# Sequence changes in an 84-residue minibinder against a STAS/SEC14 domain-containing protein

The target is a STAS/SEC14 domain-containing protein from an unclassified *Hymenobacter*.

Target sequence: MEELRCLLNSPGLRVSYDVPNSWLYAQWRGTHDAASIKMHADGIATCLAAQPCSKILSDHSELTSSWYGMAPWISGHYFDRLATLGVAYFAWVHTAGYHDRVTIERACFLLDCPVVAIFSDVASAYDWLQRCPGKNSRLGWAQQKASPIA

Starting binder sequence: MRLSLAELVLRLAEAAEAGDDENIEELFYELAERVSKRSPDDPRARRIKAFLRRFQRIFGDDGAAGFSEADKREHRDFAERVAR

In silico complex, binder last:
Amino acid sequence: MEELRCLLNSPGLRVSYDVPNSWLYAQWRGTHDAASIKMHADGIATCLAAQPCSKILSDHSELTSSWYGMAPWISGHYFDRLATLGVAYFAWVHTAGYHDRVTIERACFLLDCPVVAIFSDVASAYDWLQRCPGKNSRLGWAQQKASPIA
Amino acid sequence: MRLSLAELVLRLAEAAEAGDDENIEELFYELAERVSKRSPDDPRARRIKAFLRRFQRIFGDDGAAGFSEADKREHRDFAERVAR
Repeated sequence: MEELRCLLNSPGLRVSYDVPNSWLYAQWRGTHDAASIKMHADGIATCLAAQPCSKILSDHSELTSSWYGMAPWISGHYFDRLATLGVAYFAWVHTAGYHDRVTIERACFLLDCPVVAIFSDVASAYDWLQRCPGKNSRLGWAQQKASPIA
Repeated sequence: MRLSLAELVLRLAEAAEAGDDENIEELFYELAERVSKRSPDDPRARRIKAFLRRFQRIFGDDGAAGFSEADKREHRDFAERVAR
């Protein structure tokens, strides 16, 4: 039975655990400044501590503001923290603006872990995450290695 | 004409000394992109990547104002080693 279990719900962010797939589904919504982004990222880290998993579907399609200018923080702190908490695969769904693409590319140029893939829709991100290795297997990542984030 | 990796590292160190955050950002991401396209087994690219990750942790929080005088000396020393 498919089921999303809500772990965090605020006006700016809903985090659910996808029980059949054993991953986090993070739905970013509305307008955020840098402080709000960082605060909600702390919420995601808390969810990972309570419900460990190696995969995140990060859905930014309903944001009304951009993460433009956040690339140094994303790559320097956020992704490293997720990797330390056990995240191996991160699917990033964005709204396809020029500034959003630049931010994503810049955040990912030097990234070792997690493996990040970029999508314009949730269905594509979902399919990709299902093809990534199971809950803690490293075998499938070798087939994804030639597809860098940039 | 594209600058070499060594030239980019030197210019990044100089921009950090000057406190020129906009120029730092442009040089950093050009260098980061170039390094990201190199073989993971390339030892020079790996050293530059490790340097950029350390650089980014400070710059990402505080901009160039976050670099101490010791940090700036290390940037120069690294640039010289890469230019070898």

All structures here are computed models, and every change in binding is judged from a structure predictor's confidence in the interface, with nothing tested at the bench.

## 1. R to K at position 53

The first mutant replaces R with K at position 53, in the binder's third helix. The predicted effect is positive. In the starting design, R53 forms a salt bridge with the target's D80, hydrogen-bonds to the backbone of the target's L110 and rests against that leucine. K53 keeps the contact with L110 but pairs with the target's D112 instead. Both side chains are positively charged, so either can pair with an acid, but the contacts do not show why K should be preferred. The mutant becomes the working design.

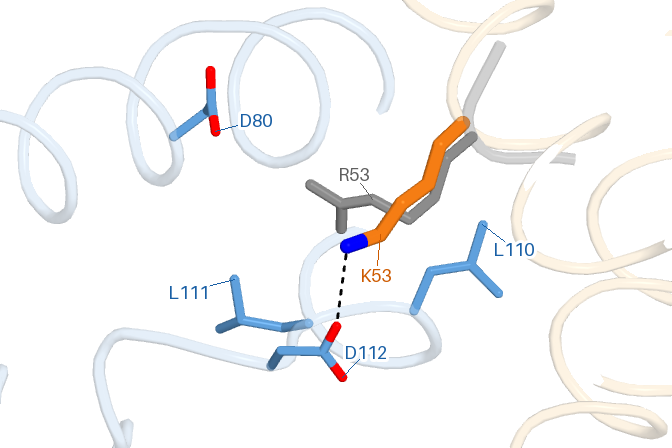
R to K at position 53, with the old side chain in gray, the new one in orange and the target's D80, L110, L111 and D112 in blue. These views use one predicted model apiece and draw its polar contacts as dashes; some don't hold up in repeat predictions, and the text doesn't count them.

## 2. A to M at position 32, Q to N at position 56

This mutant combines A to M at position 32, in the second helix, with Q to N at position 56, in the third. The pair is predicted to be very harmful. In the working design, A32 sits against the target's F109 and L110, while Q56 hydrogen-bonds to S75 and touches G76. With both replacements, the model no longer places either residue reliably. M is much larger than A and may not fit beside F109 and L110, though the shared result cannot be assigned to one replacement. The working design is unchanged.

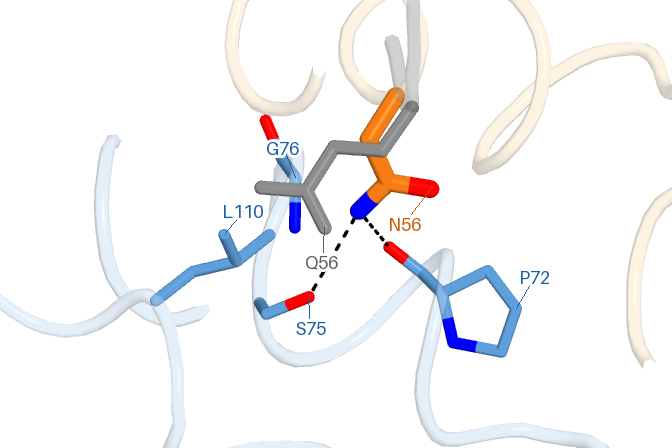
Q to N at position 56, shown with the target's P72, S75, G76 and L110.

## 3. F to V at position 28, G to S at position 60

Here F becomes V at position 28, in the second helix, and G becomes S at position 60, in the third. The predicted effect is negative. F28 lies against the target's L110, and V28 finds no lasting partner on the target. S60 does better than G60, which only grazes P72 and W73: it contacts both and hydrogen-bonds to H77. Elsewhere, Q56 loses its hydrogen bond to S75. The smaller, non-aromatic V probably covers L110 less well, and the gains at position 60 do not make up the difference. The working design stays in place.

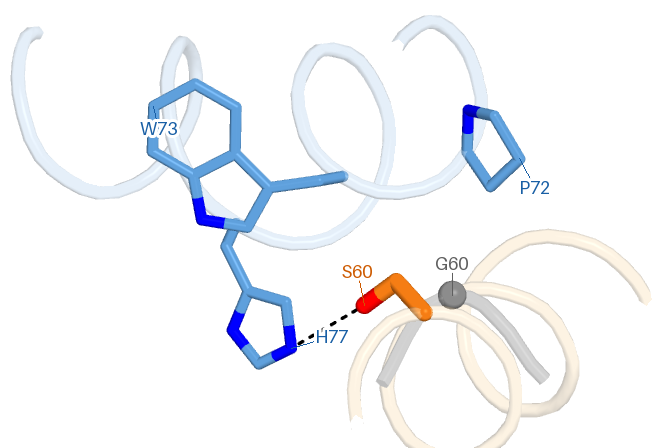
G to S at position 60, shown with the target's P72, W73 and H77.

## 4. Q to F at position 56

A single replacement, Q to F at position 56, is predicted to be harmful. Q56 gives up its hydrogen bond to the target's S75 and its contact with G76, and F56 meets P72 instead. Neighbouring binder residues also rearrange. F28 gains A71, P72 and S75, but Y29 loses P72, and K53 loses both L110 and its salt bridge with D112. The large aromatic ring probably crowds this spot and disturbs contacts around it. The working design is kept.

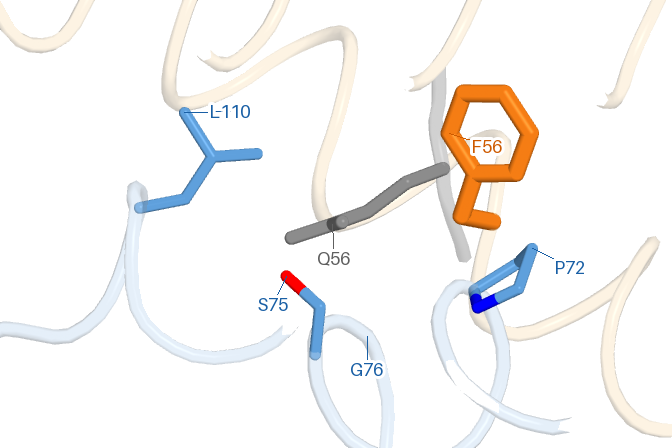
Q to F at position 56, shown with the target's P72, S75, G76 and L110.

## 5. Y to D at position 29, D to S at position 61

The next mutant carries Y to D at position 29, in the second helix, and D to S at position 61, in the third. Together they are predicted to be very harmful. Y29 rests on the target's P72 and R106, and D61 both touches and hydrogen-bonds to H77. Neither new residue has a dependable position in the model. D is small and charged, so it probably cannot replace an aromatic ring against P72, but the part played by position 61 remains unknown. The working design does not change.

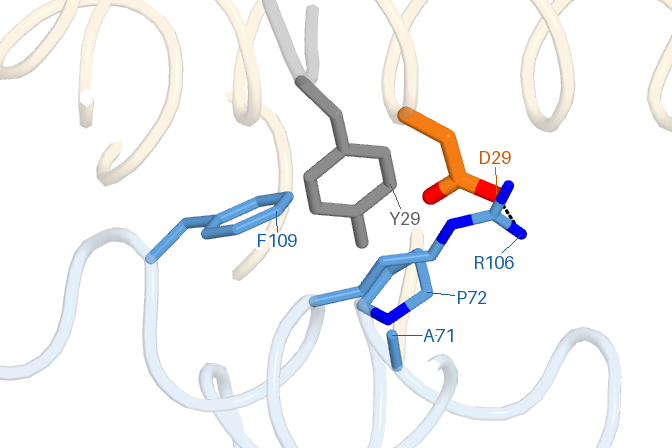
Y to D at position 29, shown with the target's A71, P72, R106 and F109.

## 6. E to R at position 33

Replacing E with R at position 33, in the second helix, is predicted to be harmless, with essentially no effect either way. E33 lies against the target's F109, and R33 does the same despite its opposite charge. Two contacts appear elsewhere: Q56 hydrogen-bonds to the backbone of S75, and F59 reaches P72. Both E and R are long, which may be enough to cover F109 with either charge. Without a clear gain, the mutant is not carried forward.

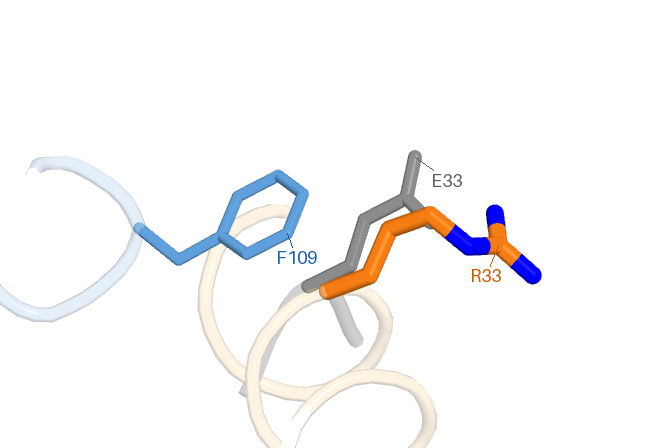
E to R at position 33, shown with the target's F109.

## 7. E to R at position 26, E to T at position 33

This mutant changes E to R at position 26 and E to T at position 33, both in the second helix. The predicted effect is strongly negative. In the working design, E26 forms a salt bridge with the target's R106, while E33 covers F109. The model gives no trustworthy placement for R26 or T33. R26 would bring a positive charge towards the positive R106, so repulsion is a likely part of the problem, although T33 may contribute too. The working design remains.

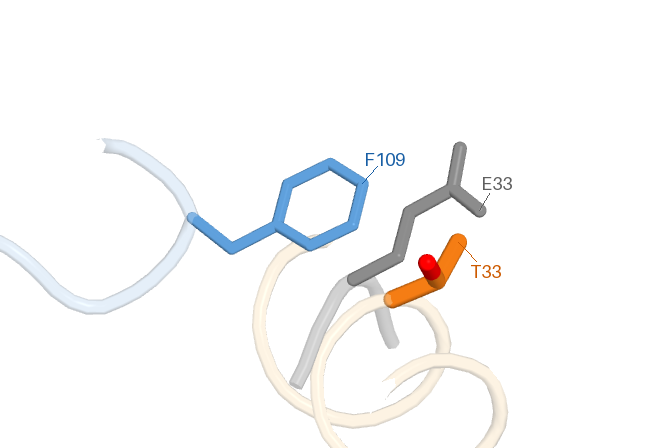
E to T at position 33, shown with the target's F109.

## 8. E to Q at position 33, V to L at position 35

With E to Q at position 33 and V to L at position 35, both in the second helix, the predicted effect is again strongly negative. Q33 still lies on the target's F109. V35 has only a marginal contact with L110, and L35 has no stable one. F59 gains P72, while S36 loses F109 and K53 loses its contact with L110. These losses are modest beside the size of the predicted drop, so the contacts do not fully explain it. The working design is retained.

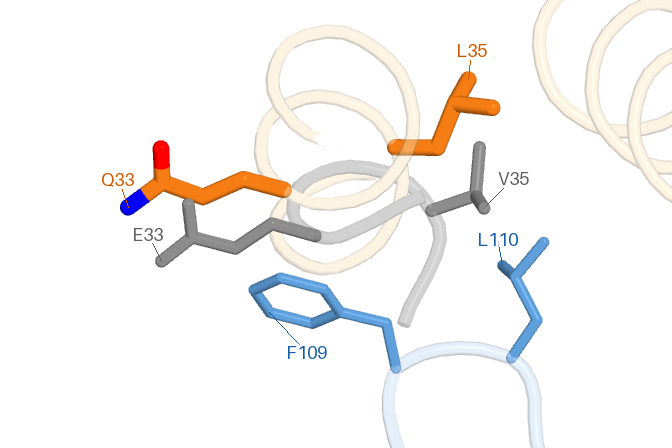
E to Q at position 33 and V to L at position 35, shown with the target's F109 and L110.

## 9. Y to P at position 29, Q to N at position 56

Y to P at position 29 is combined here with Q to N at position 56, and the pair is predicted to be very harmful. Y29 covers the target's P72 and R106, and Q56 hydrogen-bonds to S75 and touches G76. Neither P29 nor N56 is placed with any certainty. Proline tends to break or kink helices, and position 29 lies within one, so P29 is a plausible cause. N56 also appears in the second mutant, again beside another replacement, so its own effect is still unresolved. The working design stands.

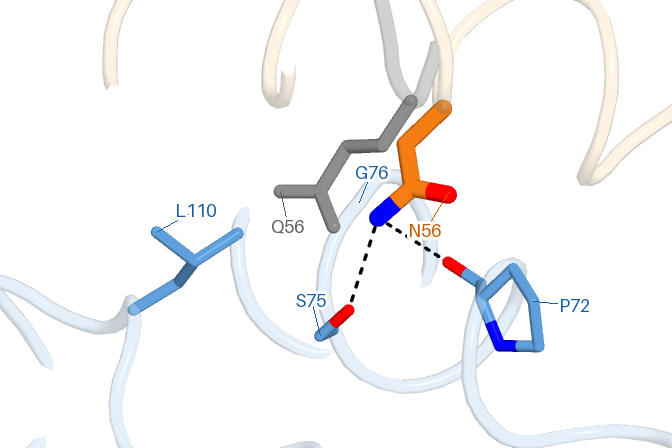
Q to N at position 56, shown with the target's P72, S75, G76 and L110.

## 10. Y to E at position 29, A to I at position 32

This mutant pairs Y to E at position 29 with A to I at position 32, one helical turn further along. It is predicted to be very harmful. Y29 touches the target's P72 and R106, and A32 fits against F109 and L110. The model cannot settle either new side chain. E29 replaces an aromatic ring with a charged, flexible chain, a poor match for P72, while I32 adds bulk where A sits closely. Either could be responsible. The working design is not replaced.

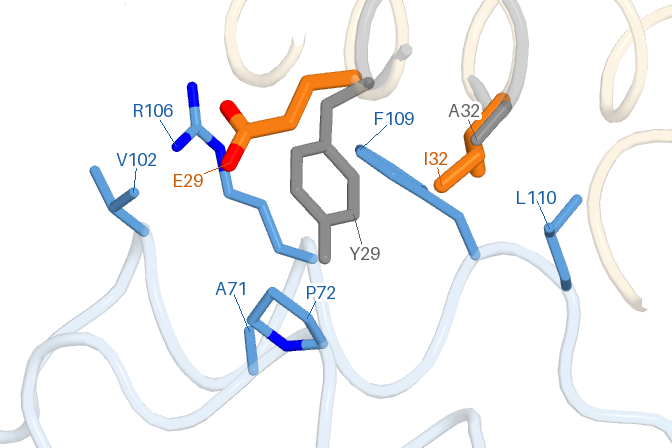
Y to E at position 29 and A to I at position 32, laid onto the earlier design's pose, with the target's A71, P72, V102, R106, F109 and L110.

## 11. E to I at position 25, Y to F at position 29

Both replacements lie in the second helix: E to I at position 25 and Y to F at position 29. The pair is predicted to be helpful. E25 loses its salt bridge with the target's R106, and I25 makes only slight contact with P72 and R106. F29 keeps the tyrosine's contacts with P72 and R106 and adds A71, while F59 gains P72. F is less polar than Y, which probably suits A71 and P72, but the benefit belongs to the pair. This mutant becomes the working design.

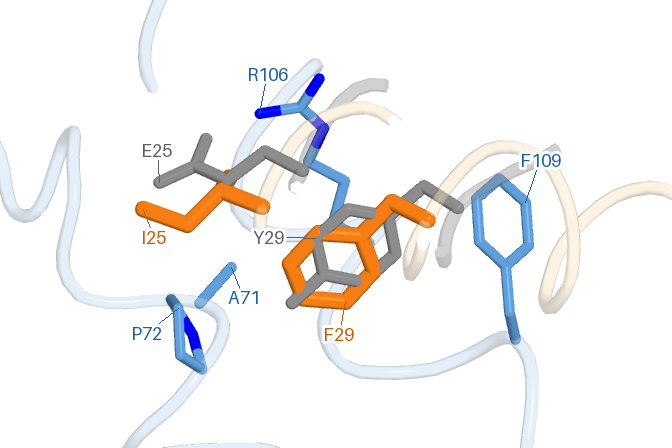
E to I at position 25 and Y to F at position 29, shown with the target's A71, P72, R106 and F109.

## 12. S to E at position 36, F to Y at position 59

S becomes E at position 36, in the second helix, and F becomes Y at position 59, in the third. The combined effect is predicted to be very harmful. S36 sits against the target's F109 and F59 against P72, but the model is unsure where E36 and Y59 belong. E is larger than S and charged, so it may be difficult to accommodate beside F109. The added hydroxyl of Y59 could also matter, and the two effects are not separated. The working design is unaltered.

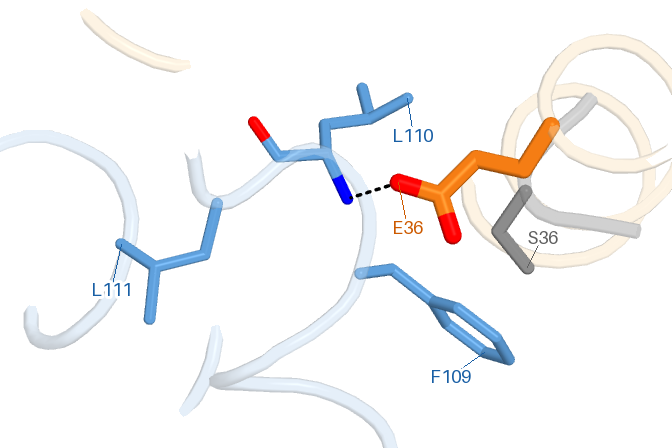
S to E at position 36, shown with the target's F109, L110 and L111.

## 13. E to R at position 33, Q to F at position 56

Two replacements already seen singly, E to R at position 33 and Q to F at position 56, now appear together. The predicted effect is strongly negative, and the binder shifts on the target. R33 leaves the target's F109 for R106. F56 meets P72 but gives up Q56's contacts and hydrogen bonds with S75, along with G76. I25 gains Y68 and G69, and F28 exchanges L110 for A71. F29 loses P72, and E26 loses its salt bridge with R106. On the previous working design, R33 alone was neutral and F56 alone harmful, so the bulky F56 is the likelier cause. The working design is kept.

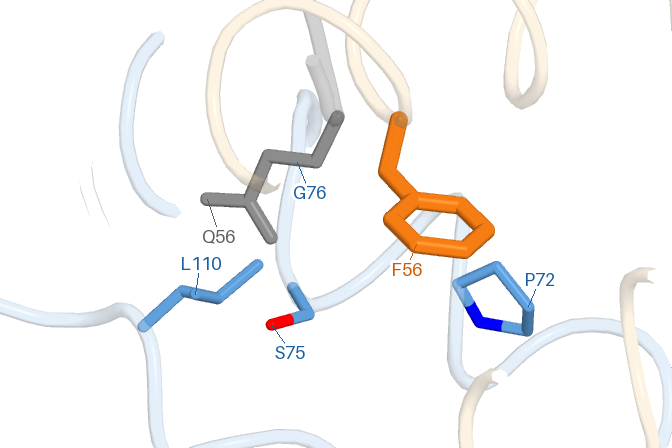
Q to F at position 56, shown with the target's P72, S75, G76 and L110.

## 14. E to R at position 33, F to L at position 59

E to R at position 33 comes with F to L at position 59 in this mutant, and the predicted effect is negative. R33 still covers the target's F109, and L59 still touches P72. Q56 gains P72, R57 gains H77, and D61 gains a hydrogen bond to H77, yet F28 loses L110. L is greasy like F but lacks its flat ring, which may make it a weaker partner for P72. The pairing leaves that uncertain. The working design stays the same.

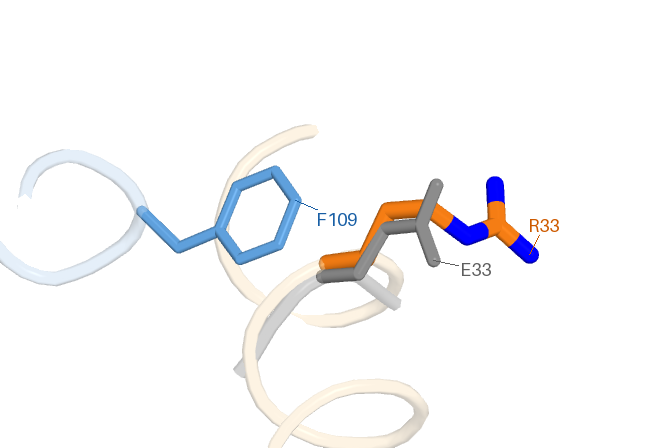
E to R at position 33, shown with the target's F109.

## 15. E to Q at position 26, E to D at position 33

The replacements here are E to Q at position 26 and E to D at position 33, and together they are predicted to be very harmful. E26 holds a salt bridge with the target's R106, and E33 lies on F109. Neither Q26 nor D33 has a reliable position. Q is neutral and cannot form a salt bridge, so losing the charge pair with R106 probably matters. D33 is shorter than E33 and may also cover F109 poorly. The working design is not displaced.

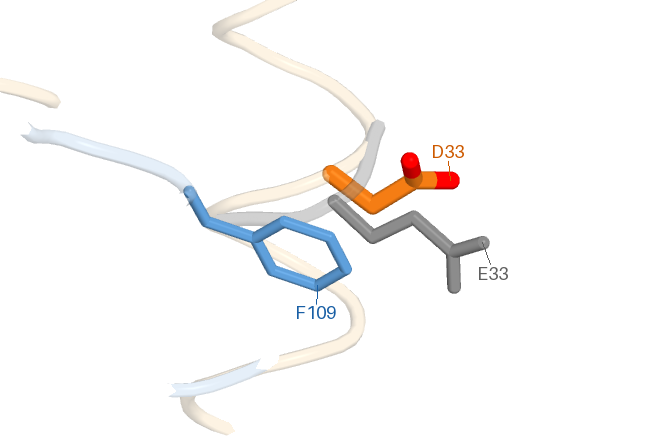
E to D at position 33, shown with the target's F109.

## 16. F to A at position 28, D to N at position 42

F to A at position 28 is joined by D to N at position 42, in a loop. The predicted effect is negative. A28 loses the contact that F28 makes with the target's L110. Position 42 has no lasting contact with the target before or after. V35 gains L110, but Q56 no longer rests against S75 and G76. A is probably too small to fill the place of F against L110, and position 42 looks a less likely cause, though it is not tested alone. The working design is retained.

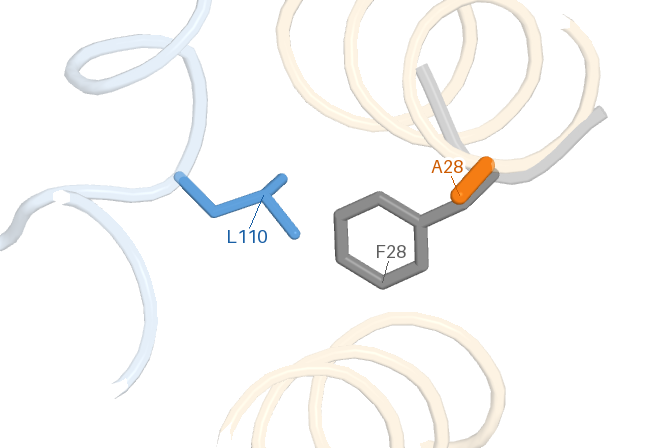
F to A at position 28, shown with the target's L110.

## 17. A to F at position 32, E to K at position 33

This mutant places F for A at position 32 and K for E at position 33, side by side in the second helix. It is predicted to be very harmful. A32 touches the target's F109 and L110, and E33 covers F109. The model finds no convincing position for F32 or K33. The simplest inference is that F32 is too large for a place where A fits closely, but K33 cannot be cleared on this evidence. The working design remains as before.

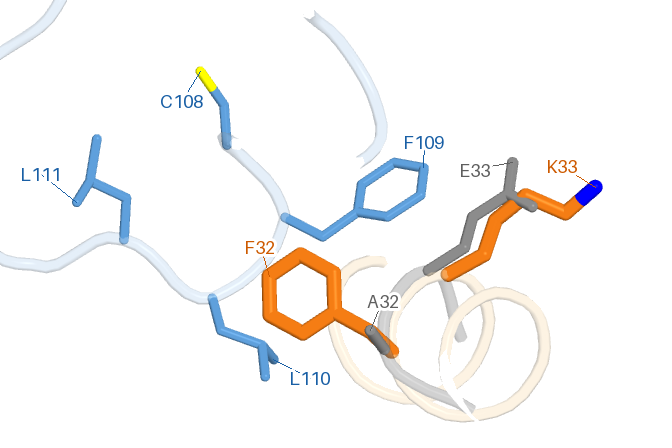
A to F at position 32 and E to K at position 33, laid onto the earlier design's pose, with the target's C108, F109, L110 and L111.

## 18. Q to T at position 56, R to W at position 57

Neighbouring residues of the third helix change here: Q to T at position 56 and R to W at position 57. The predicted effect is strongly negative. Q56 touches the target's S75 and G76 and hydrogen-bonds to S75, including its backbone. R57 hydrogen-bonds to H77 through its own backbone. Neither T56 nor W57 is placed dependably. W also has a backbone, so the listed contacts do not explain the result; its bulk may disturb the fit near H77. The working design carries on unchanged.

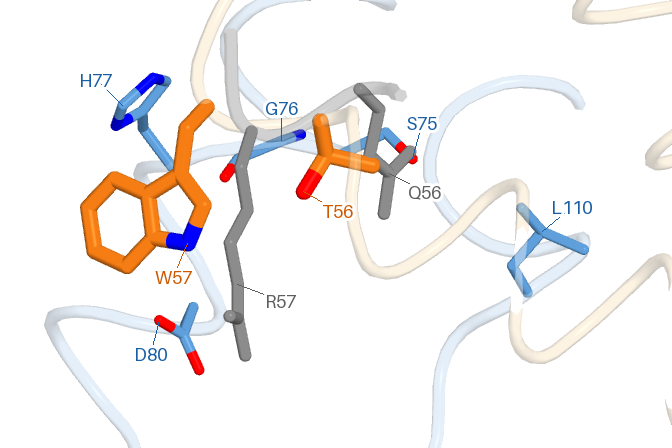
Q to T at position 56 and R to W at position 57, laid onto the earlier design's pose, with the target's S75, G76, H77, D80 and L110.

## 19. E to K at position 33, Q to V at position 56

The last mutant combines E to K at position 33 with Q to V at position 56, and the pair is predicted to be helpful. K33 stays on the target's F109, as E33 did. V56 gives up Q56's hydrogen bonds to S75 but keeps contact with S75 and G76 and adds P72. R57 now also rests against H77. V is nonpolar and much smaller than F, so it may suit P72 without crowding its neighbours. The gain cannot be divided between the replacements. This mutant becomes the working design.

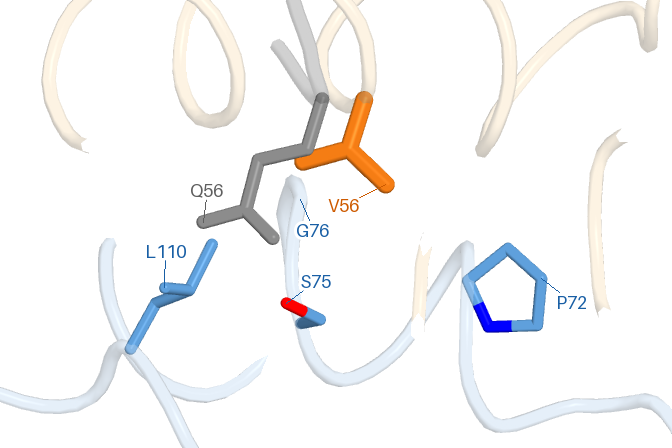
Q to V at position 56, shown with the target's P72, S75, G76 and L110.

## The final design

The overall best is the nineteenth mutant, predicted to be a large improvement on the starting design. It carries I25, F29, K33, K53 and V56.

Final binder sequence: MRLSLAELVLRLAEAAEAGDDENIIELFFELAKRVSKRSPDDPRARRIKAFLKRFVRIFGDDGAAGFSEADKREHRDFAERVAR

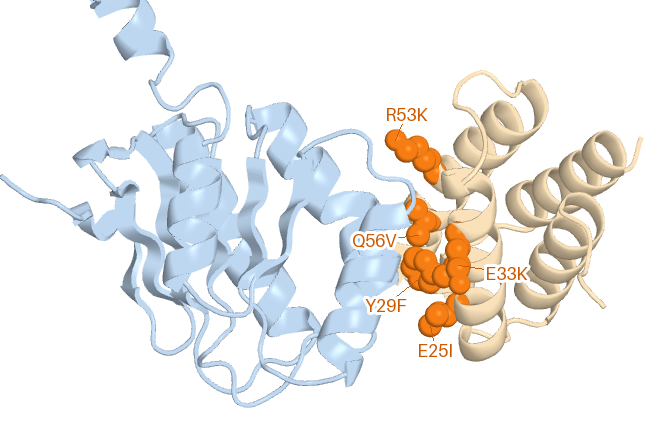
The whole final complex, with the target in pale blue, the binder in pale orange and the side chains that differ from the start as orange spheres.

## What this target wants from a binder

The predictions favor a greasy centre with charges around it. In the second helix, F28 covers the target's L110, and both smaller replacements there, V and A, come with losses. F29 covers A71, P72 and R106; an aromatic residue is favored, while D, E and P all appear in strongly harmful pairs. Position 32 favors small A against F109 and L110, since M, I and F all fare badly, though never alone.

Position 33 favors a long side chain over F109. R is neutral alone and K belongs to a helpful pair, while the shorter T and D occur only in harmful ones. Q also does, so length may not be sufficient. Small S36 shares F109.

In the third helix, position 56 favors a compact, nonpolar V near P72, S75 and G76. F is harmful alone, and N and T are doubtful. F59 supports the contact with P72, and neither Y nor L improves the design in combination.

For charge, the predictions favor K49 and K53 near D112, E26 opposite R106, and D61 near K38 and H77. Removing or reversing the charge at position 26 is best avoided, although both such changes were tested only in pairs.